Designing a minibinder for a cyclic nucleotide-binding domain-containing protein

The surface to be covered is a stretch of strands, neighboring loops and a little helix on a cyclic nucleotide-binding domain-containing protein. The sequence shown may be just one domain of this target. All structures and binding outcomes here are computed predictions, not measurements.

Target sequence: MNIKIRNGIQVEANGGLIVEQAWLQYASGPLVRDGNIINVGEKIKIHLIIQGWKGMNDVISIGASERITTDEGQCLLEATDMFADYATLSLQAVQKISLSAVIDNIDRLVDYFKVDFRIWSKMYREQEITGYYQFHI

The starting binder has 76 residues and cannot be placed on the target with confidence.

Starting sequence: MTDREQAEAFARRLAEELRRERGDDADIEARVLRRVVVREADGSLTVEETLLITLVDRRDGRPVASIRYSLSVEVD

A model of the two together, with the target as the first chain:
């Protein structure tokens, strides 16, 4: 058990990447408690502290995808590359990456939501992070 | 199935469930809006994608529910 990976977050890092820490936090500041029961309409973030990105002249080009599905497997929203139109970032900027999700005003019987995510280097193809987390409302 | 098609299928399911709860009202319409916003300042970048689904009663045009899903990524 890795106590730096919290909230039941599942993560796999390839190509020399290491996810040093991962946790869920409300955008308003409080940590999400274990069990991941979330208030409807509040924005939560997964924070990832990442080591081992390869860069060129201190820059990197990355992609990021996220997908929210219900416990029945229904896809509510998917973003396939949130950096599709953005060329490069500083290597330092990608050492901490935050992804967020909001589900607002749903009153259906959904046991949990799953957020799948992937972050990858467009320059060094072996370097990618994949993972997911789940939450209840 | 595309993300839009999946969102529309979900909205149709919600409308059908609302019809069942209300007994016989088949006049619920789903309206879907998708938007992407990029914010860049001082070396940081946020990209946000939002899907808004509004369920509307066609008889009077009133919204009976609205559902918002947002995904974003932030680097600094």
């Amino acid at each position: 058990m890795n106590i730096k990976i919290r909230n039941g977050i599942q993560v796999e890092a390839n190509g020399g990447l290491i996810v040093e820490q991962a946790w869920l936090q409300y955008a308003s500041g409080p940590l999400v408690r274990d069990g991941n029961i979330i208030n409807v309409g509040e924005k939560i973030k997964i924070h990832l502290i990442i080591q081992g990105w390869k860069g060129m002249n201190d820059v990197i080009s990355i992609g990021a995808s996220e997908r929210i599905t219900t416990d029945e497997g229904q896809c509510l929203l998917e973003a396939t590359d949130m950096f599709a139109d953005y060329a490069t970032l500083s290597l330092q900027a990608v050492q901490k990456i935050s992804l967020s999700a909001v589900i607002d005003n749903i009153d259906r019987l959904v046991d949990y939501f799953k957020v799948d995510f992937r972050i990858w280097s467009k320059m060094y193809r072996e370097q990618e992070i994949t993972g997911y987390y789940q939450f209840h409302i | 199935m595309t993300d839009r098609e999946q969102a529309e299928a979900f909205a149709r399911r919600l409308a059908e469930e609302l019809r069942r709860e209300r007994g016989d009202d088949a006049d619920i319409e789903a309206r879907v809006l998708r938007r992407v916003v990029v914010r860049e300042a001082d070396g940081s970048l946020t990209v946000e994608e939002t899907l808004l689904i509004t369920l509307v009663d066609r008889r009077d045009g009133r919204p009976v529910a609205s559902i918002r899903y947002s995904l974003s990524v932030e680097v600094d």

Each trial mutates the baseline, meaning the best binder so far, and is judged against it.

1. What does Glu17→Asp do in the binder's first helix? Result: The score is essentially unchanged, and the starting design remains the baseline. Aspartate keeps the negative charge on a shorter side chain and finds no consistent partner on the target.

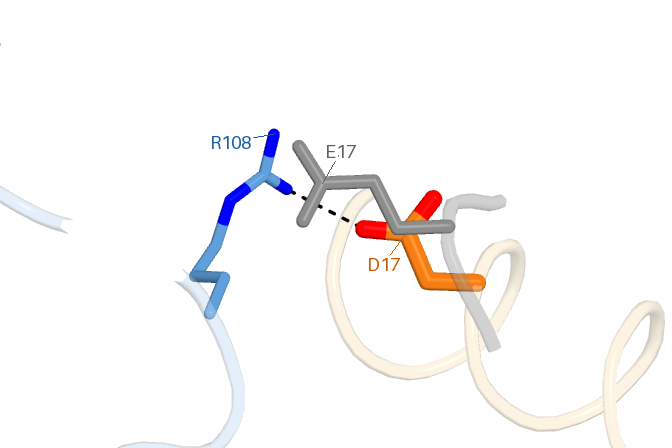
Glu17→Asp is shown with target Arg108, with the old side chain in gray, the new one in orange and the target in blue. In every panel, a dashed line is a polar contact in that particular model; some don't hold up in repeat predictions, and the text doesn't count them.

2. How does Phe10→Ile + Asp76→Asn fare? Result: The pair is favored by the calculation and enters the baseline. The binder now has a defined placement. In its first helix, Ile10 rests against target Cys75 and Leu76, a nonpolar patch suited to a branched hydrocarbon. At its tail, Asn76 makes a backbone-to-backbone hydrogen bond with target Ala93. Either mutation, or both, could be responsible.

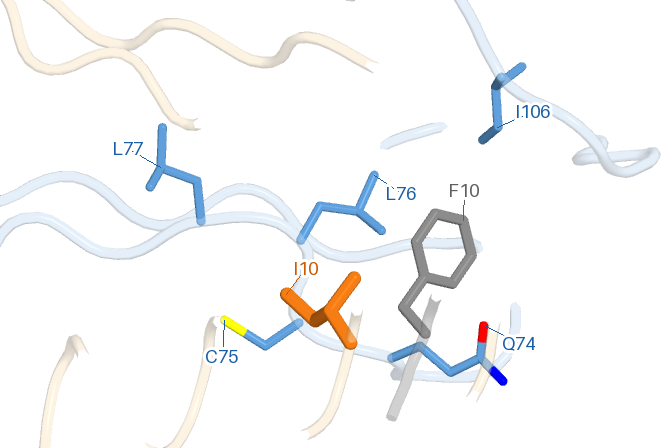
Phe10→Ile is shown with target Gln74, Cys75, Leu76, Leu77 and Ile106.

3. What follows from Tyr69→Phe + Asn76→Asp? Result: The predicted effect is negative, so neither is kept. In the baseline, Tyr69 on the binder's fourth strand lies against target Leu76, Leu77 and Ile103, while binder Asn76 bonds to the backbone of target Ala93. With the ring's hydroxyl removed and a negative side chain restored at the tail, the placement becomes uncertain. This trial cannot separate the two effects.

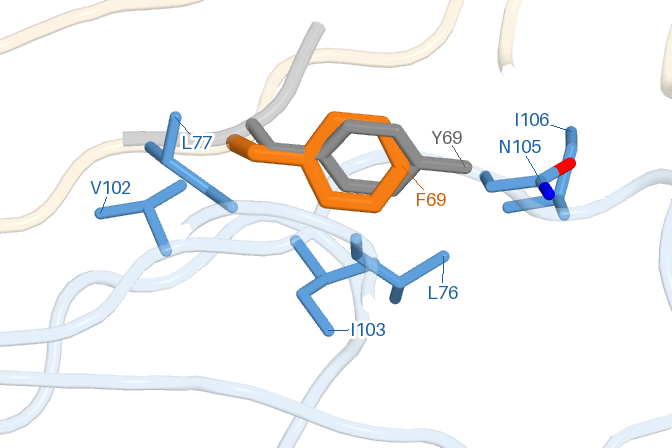
Tyr69→Phe is shown with target residues including Leu76, Leu77 and Ile103.

4. Does Ser72→Asn matter in the fourth strand? Result: It is expected to hurt, and serine stays. Both residues hydrogen-bond through their backbone to target Glu66 and Ser100, but the serine side chain also bonds to target Ser100. Asparagine loses that link, which suggests that a short hydroxyl has the better reach here.

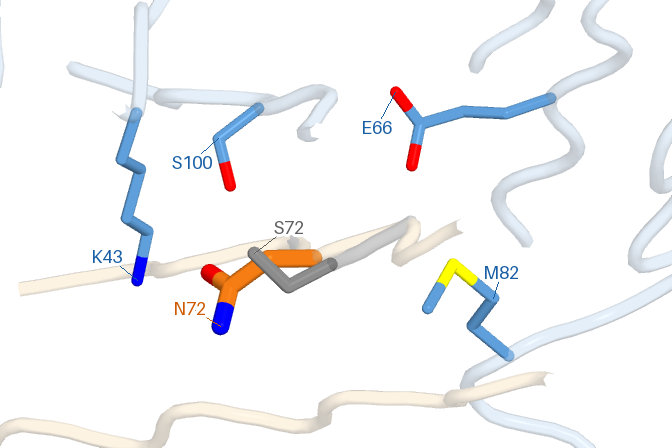
Ser72→Asn is shown with target Lys43, Glu66, Met82 and Ser100.

5. What happens with Glu49→Ala + Leu51→Ala in the second strand? Result: The variant is far inferior by the score and is dropped. Binder Glu49 normally leans on target Ala79, and binder Leu51 on target Leu77. With both cut back to methyl groups, no reliable placement emerges. Lost packing is a plausible cause, though each mutation's share is unknown.

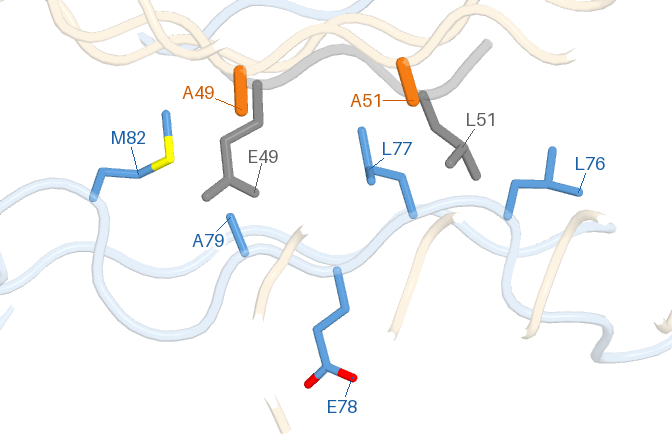
Glu49→Ala + Leu51→Ala is shown with target Leu76, Leu77, Glu78, Ala79 and Met82.

6. How does the fourth strand take Glu74→Arg? Result: The calculation disfavors it, and the baseline stands. Binder Glu74 forms a salt bridge with target Lys45 and pairs its backbone with that of target Ser98. Arginine brings a bulkier, positive group, but the variant's position on the target is too uncertain for contacts to explain the decline.

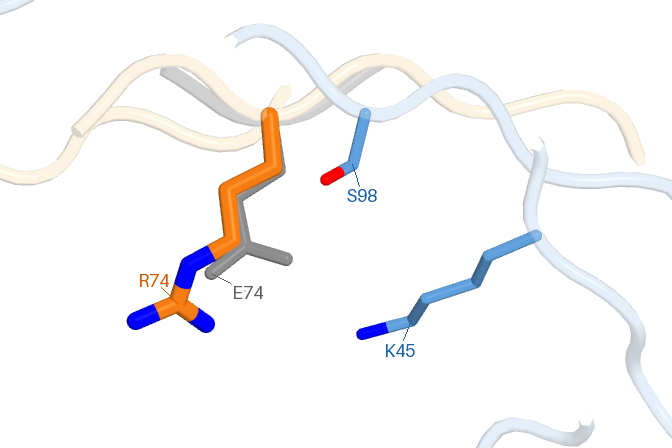
Glu74→Arg is shown with target Lys45 and Ser98.

7. What about Glu74→Lys? Result: The predicted effect is about neutral, and glutamate stays. The salt bridge gives way to a like charge near target Lys45, while the backbone bond to target Ser98 survives. Elsewhere, binder Val37 replaces Val38 against target Tyr86, and binder Leu71 and Val75 gain contact with target Ala101 and Ala93, respectively. Charge reversal alone therefore seems unlikely to explain the arginine result.

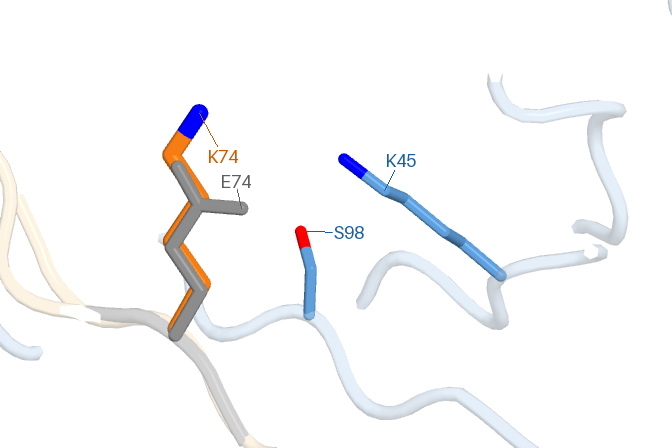
Glu74→Lys is shown with target Lys45 and Ser98.

8. And how does Glu74→Thr compare? Result: It is roughly level by the score, leaving the baseline as it is. Uncharged threonine gives up the salt bridge but keeps the backbone bond to target Ser98. Binder Asp3 also gains packing with target Ala79 and hydrogen bonds to target Thr80. The salt bridge appears dispensable, although contacts gained elsewhere may mask its loss.

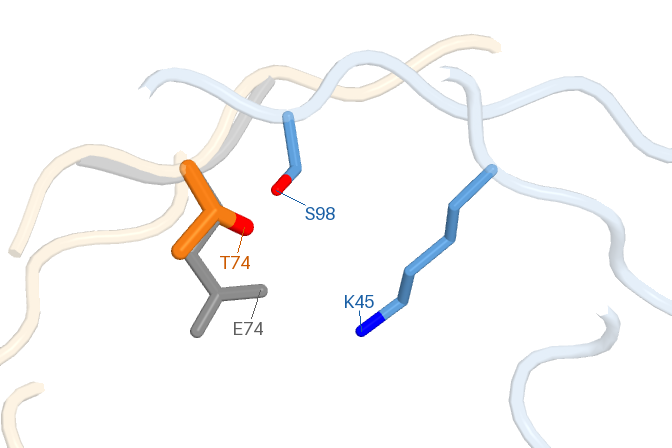
Glu74→Thr is shown with target Lys45 and Ser98.

9. What comes of Glu49→Lys + Leu51→Ala? Result: The pair is expected to hurt and is set aside. Binder residue 49 shifts its contact from target Ala79 to Met82, while binder Ala51 only grazes target Leu77. Binder Val47 gains contact with target Tyr86. The decline here and in trial 5 casts suspicion on the shared loss of leucine, but neither trial isolates it.

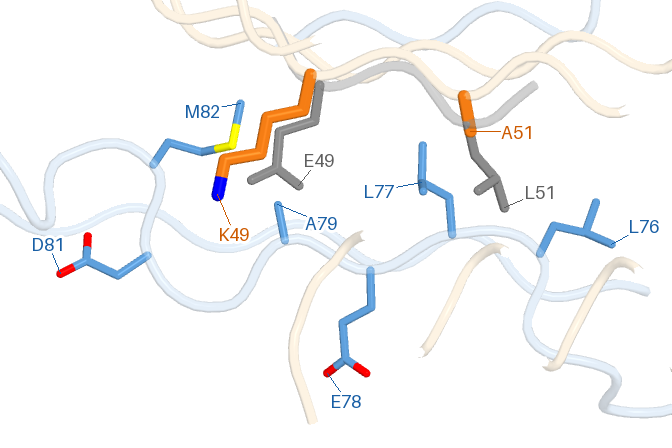
Glu49→Lys + Leu51→Ala is shown with target residues including Leu77, Ala79 and Met82.

10. What does Ile67→Pro do in the loop before the fourth strand? Result: The variant is superior by the score and becomes the baseline. Isoleucine only brushes target Asn105 and Asp107, and proline is similarly light against target Asp104 and Asn105. Farther away, binder Arg13 bonds to the backbone of target Cys75 and no longer sits near the positive target Arg108. Binder Glu17 bonds to target Gln74, and binder Leu71 meets target Ala101. Proline restricts backbone motion, so it may act by settling the loop.

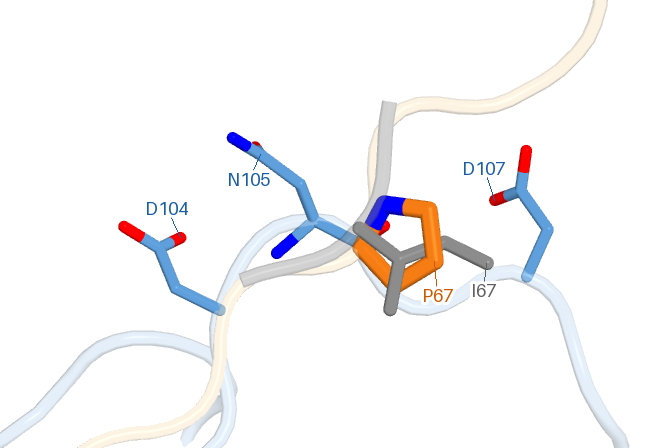
Ile67→Pro is shown with target Asp104, Asn105 and Asp107.

11. How does Leu45→Asp fare in the second strand? Result: The predicted effect is strongly negative, so leucine is retained. Binder Leu45 nestles against the rings of target Phe83 and Tyr86, whereas the aspartate variant has no dependable placement. A charged group is costly to remove from water and probably suits this aromatic patch poorly.

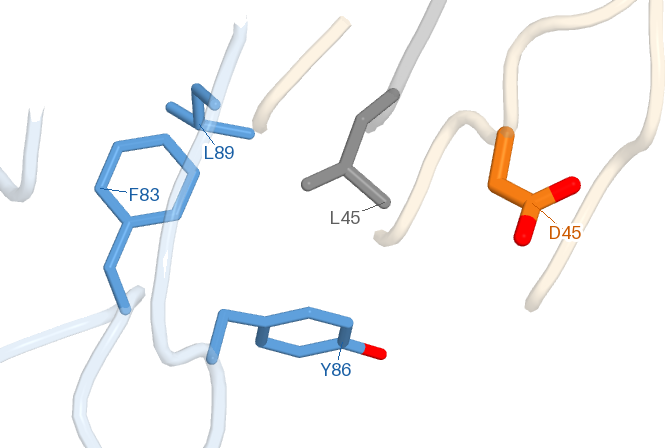
Leu45→Asp is shown with target Phe83, Tyr86 and Leu89, with the variant overlaid on the earlier design's pose.

12. What is the effect of Tyr69→Ala? Result: It is heavily disfavored by the calculation and is not kept. Alanine still touches target Leu77 but no longer reaches target Leu76 or Ile103. Binder Leu45 also loses target Phe83 and Tyr86, and binder Val47 loses target Met82, although binder Asp3 gains contacts with target Ala79 and Thr80. The ring seems both to fill a hydrophobic site and to help seat the wider sheet.

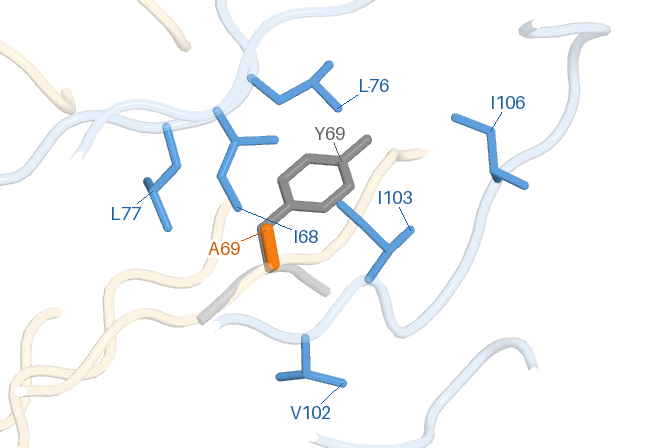
Tyr69→Ala is shown with target residues including Leu76, Leu77 and Ile103.

13. Does Val73→Leu make a difference in the fourth strand? Result: It is expected to hurt badly, and valine stays. Binder Val73 fits among target Ala64, Met82, Phe83 and Leu99, but with leucine the complex can no longer be modelled confidently. Both are nonpolar, so shape is the likely issue: leucine is longer and lacks the branch next to the backbone that suits valine to strands.

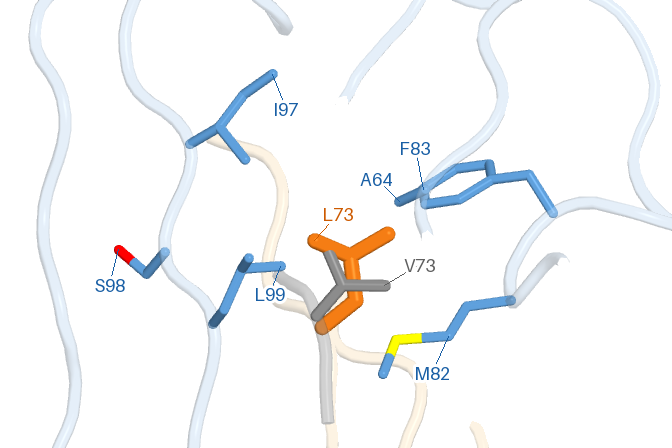
Val73→Leu is shown with target residues including Ala64, Met82, Phe83 and Leu99.

14. How does the first helix take Ile10→Lys + Glu17→Met? Result: By the score this variant is inferior, and the baseline holds. Binder Lys10 gives up isoleucine's packing with target Leu76 and scarcely reaches target Glu78. Binder Met17 still lies against target Gln74 and Arg108, but without glutamate's hydrogen bond and salt bridge. Binder Arg13, Arg68 and Ser72 also lose contacts. Either the new charge beside a nonpolar patch or the lost polar links could account for the decline.

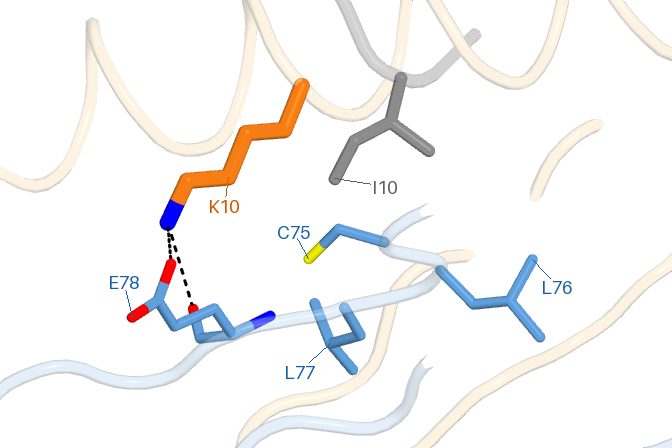
Ile10→Lys is shown with target Cys75, Leu76, Leu77 and Glu78.

15. What does Tyr69→Phe do by itself? Result: The predicted effect is strongly positive, and the mutation joins the baseline. Phenylalanine keeps the contacts with target Leu76, Leu77 and Ile103 and adds target Ile106, while binder Arg34 gains a bond to the backbone of target Glu78. This greasy site apparently prefers a ring without a polar hydroxyl. That points to Asn76→Asp as the problem in trial 3, though the baseline has since acquired Pro67.

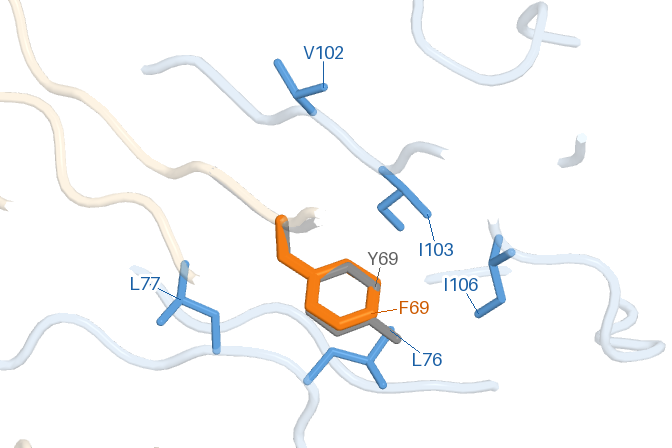
Tyr69→Phe is shown with target Leu76, Leu77, Val102, Ile103 and Ile106.

16. What happens with Glu49→Val? Result: It is expected to help and is carried forward. Glutamate rests on target Ala79, whereas valine makes only glancing contact with target Leu77, Ala79 and Met82. Binder Arg68 and Phe69 lose packing with target Asp104 and Ile106, respectively. The contacts do not explain the gain, though valine's preference for strands may contribute.

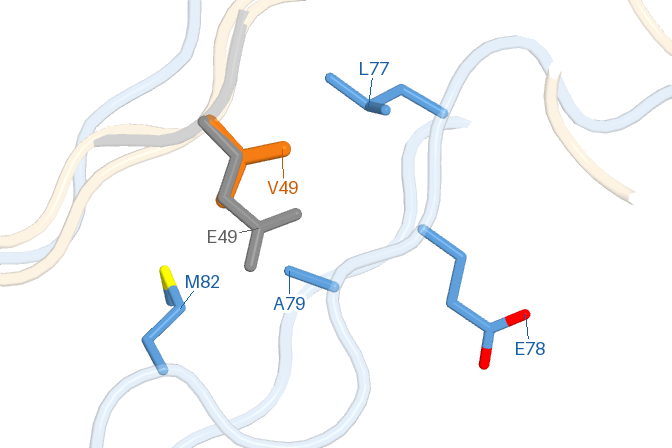
Glu49→Val is shown with target Leu77, Glu78, Ala79 and Met82.

17. How does Val47→Ile fare in the second strand? Result: The calculation strongly disfavors it, so valine remains. Isoleucine keeps the contact with target Met82 and adds target Phe83 and Tyr86. However, binder Ser72 loses its backbone bond to target Glu66, and binder Val73 loses target Ala64. The extra bulk may gain local packing at the cost of unseating the fourth strand.

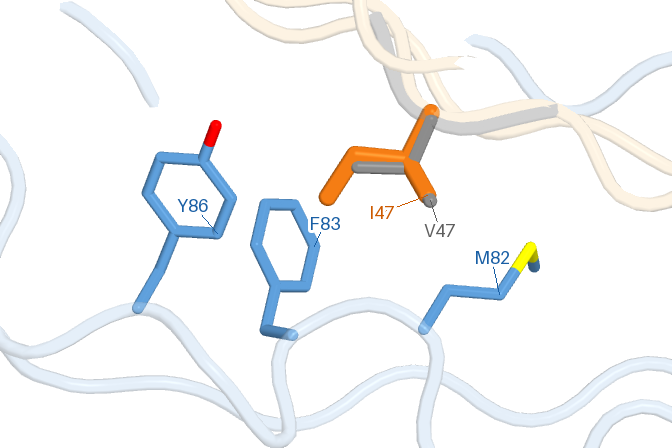
Val47→Ile is shown with target Met82, Phe83 and Tyr86.

The best design is the one from trial 16, carrying Phe10→Ile + Glu49→Val + Ile67→Pro + Tyr69→Phe + Asp76→Asn. It is far superior to the start by the score, and its interface is predicted with confidence.

Final sequence: MTDREQAEAIARRLAEELRRERGDDADIEARVLRRVVVREADGSLTVEVTLLITLVDRRDGRPVASPRFSLSVEVN

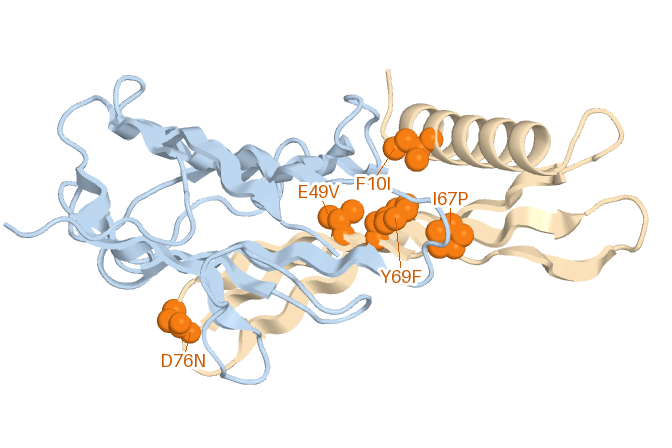
The whole final complex is shown with the target in pale blue, the binder in pale orange and the side chains that differ from the start as orange spheres.

What does this target want from a binder? The predictions favor a strand that pairs with the target's backbone, with binder Arg68, Ser70, Ser72 and Glu74 opposite target Asp104, Val102, Ser100 and Ser98. Between and beyond them, binder Phe69, Leu71, Val73 and Val75 supply nonpolar packing. The preferred side chains are a plain aromatic ring at 69, a small hydroxyl at 72 and a compact valine at 73. Position 74 accepts glutamate, lysine or threonine, but arginine is disfavored.

Around that strand, the predictions favor binder Leu45 against target Phe83 and Tyr86, with valines at binder positions 47 and 49 and proline at 67. Binder Ile10, Leu51 and Asn76 also look worth keeping, though their support comes only from paired mutations. The changes to avoid in the binder are aspartate at 45, loss of the ring at 69, asparagine at 72 and extra bulk at 47 or 73, where even one added carbon is predicted to be very costly.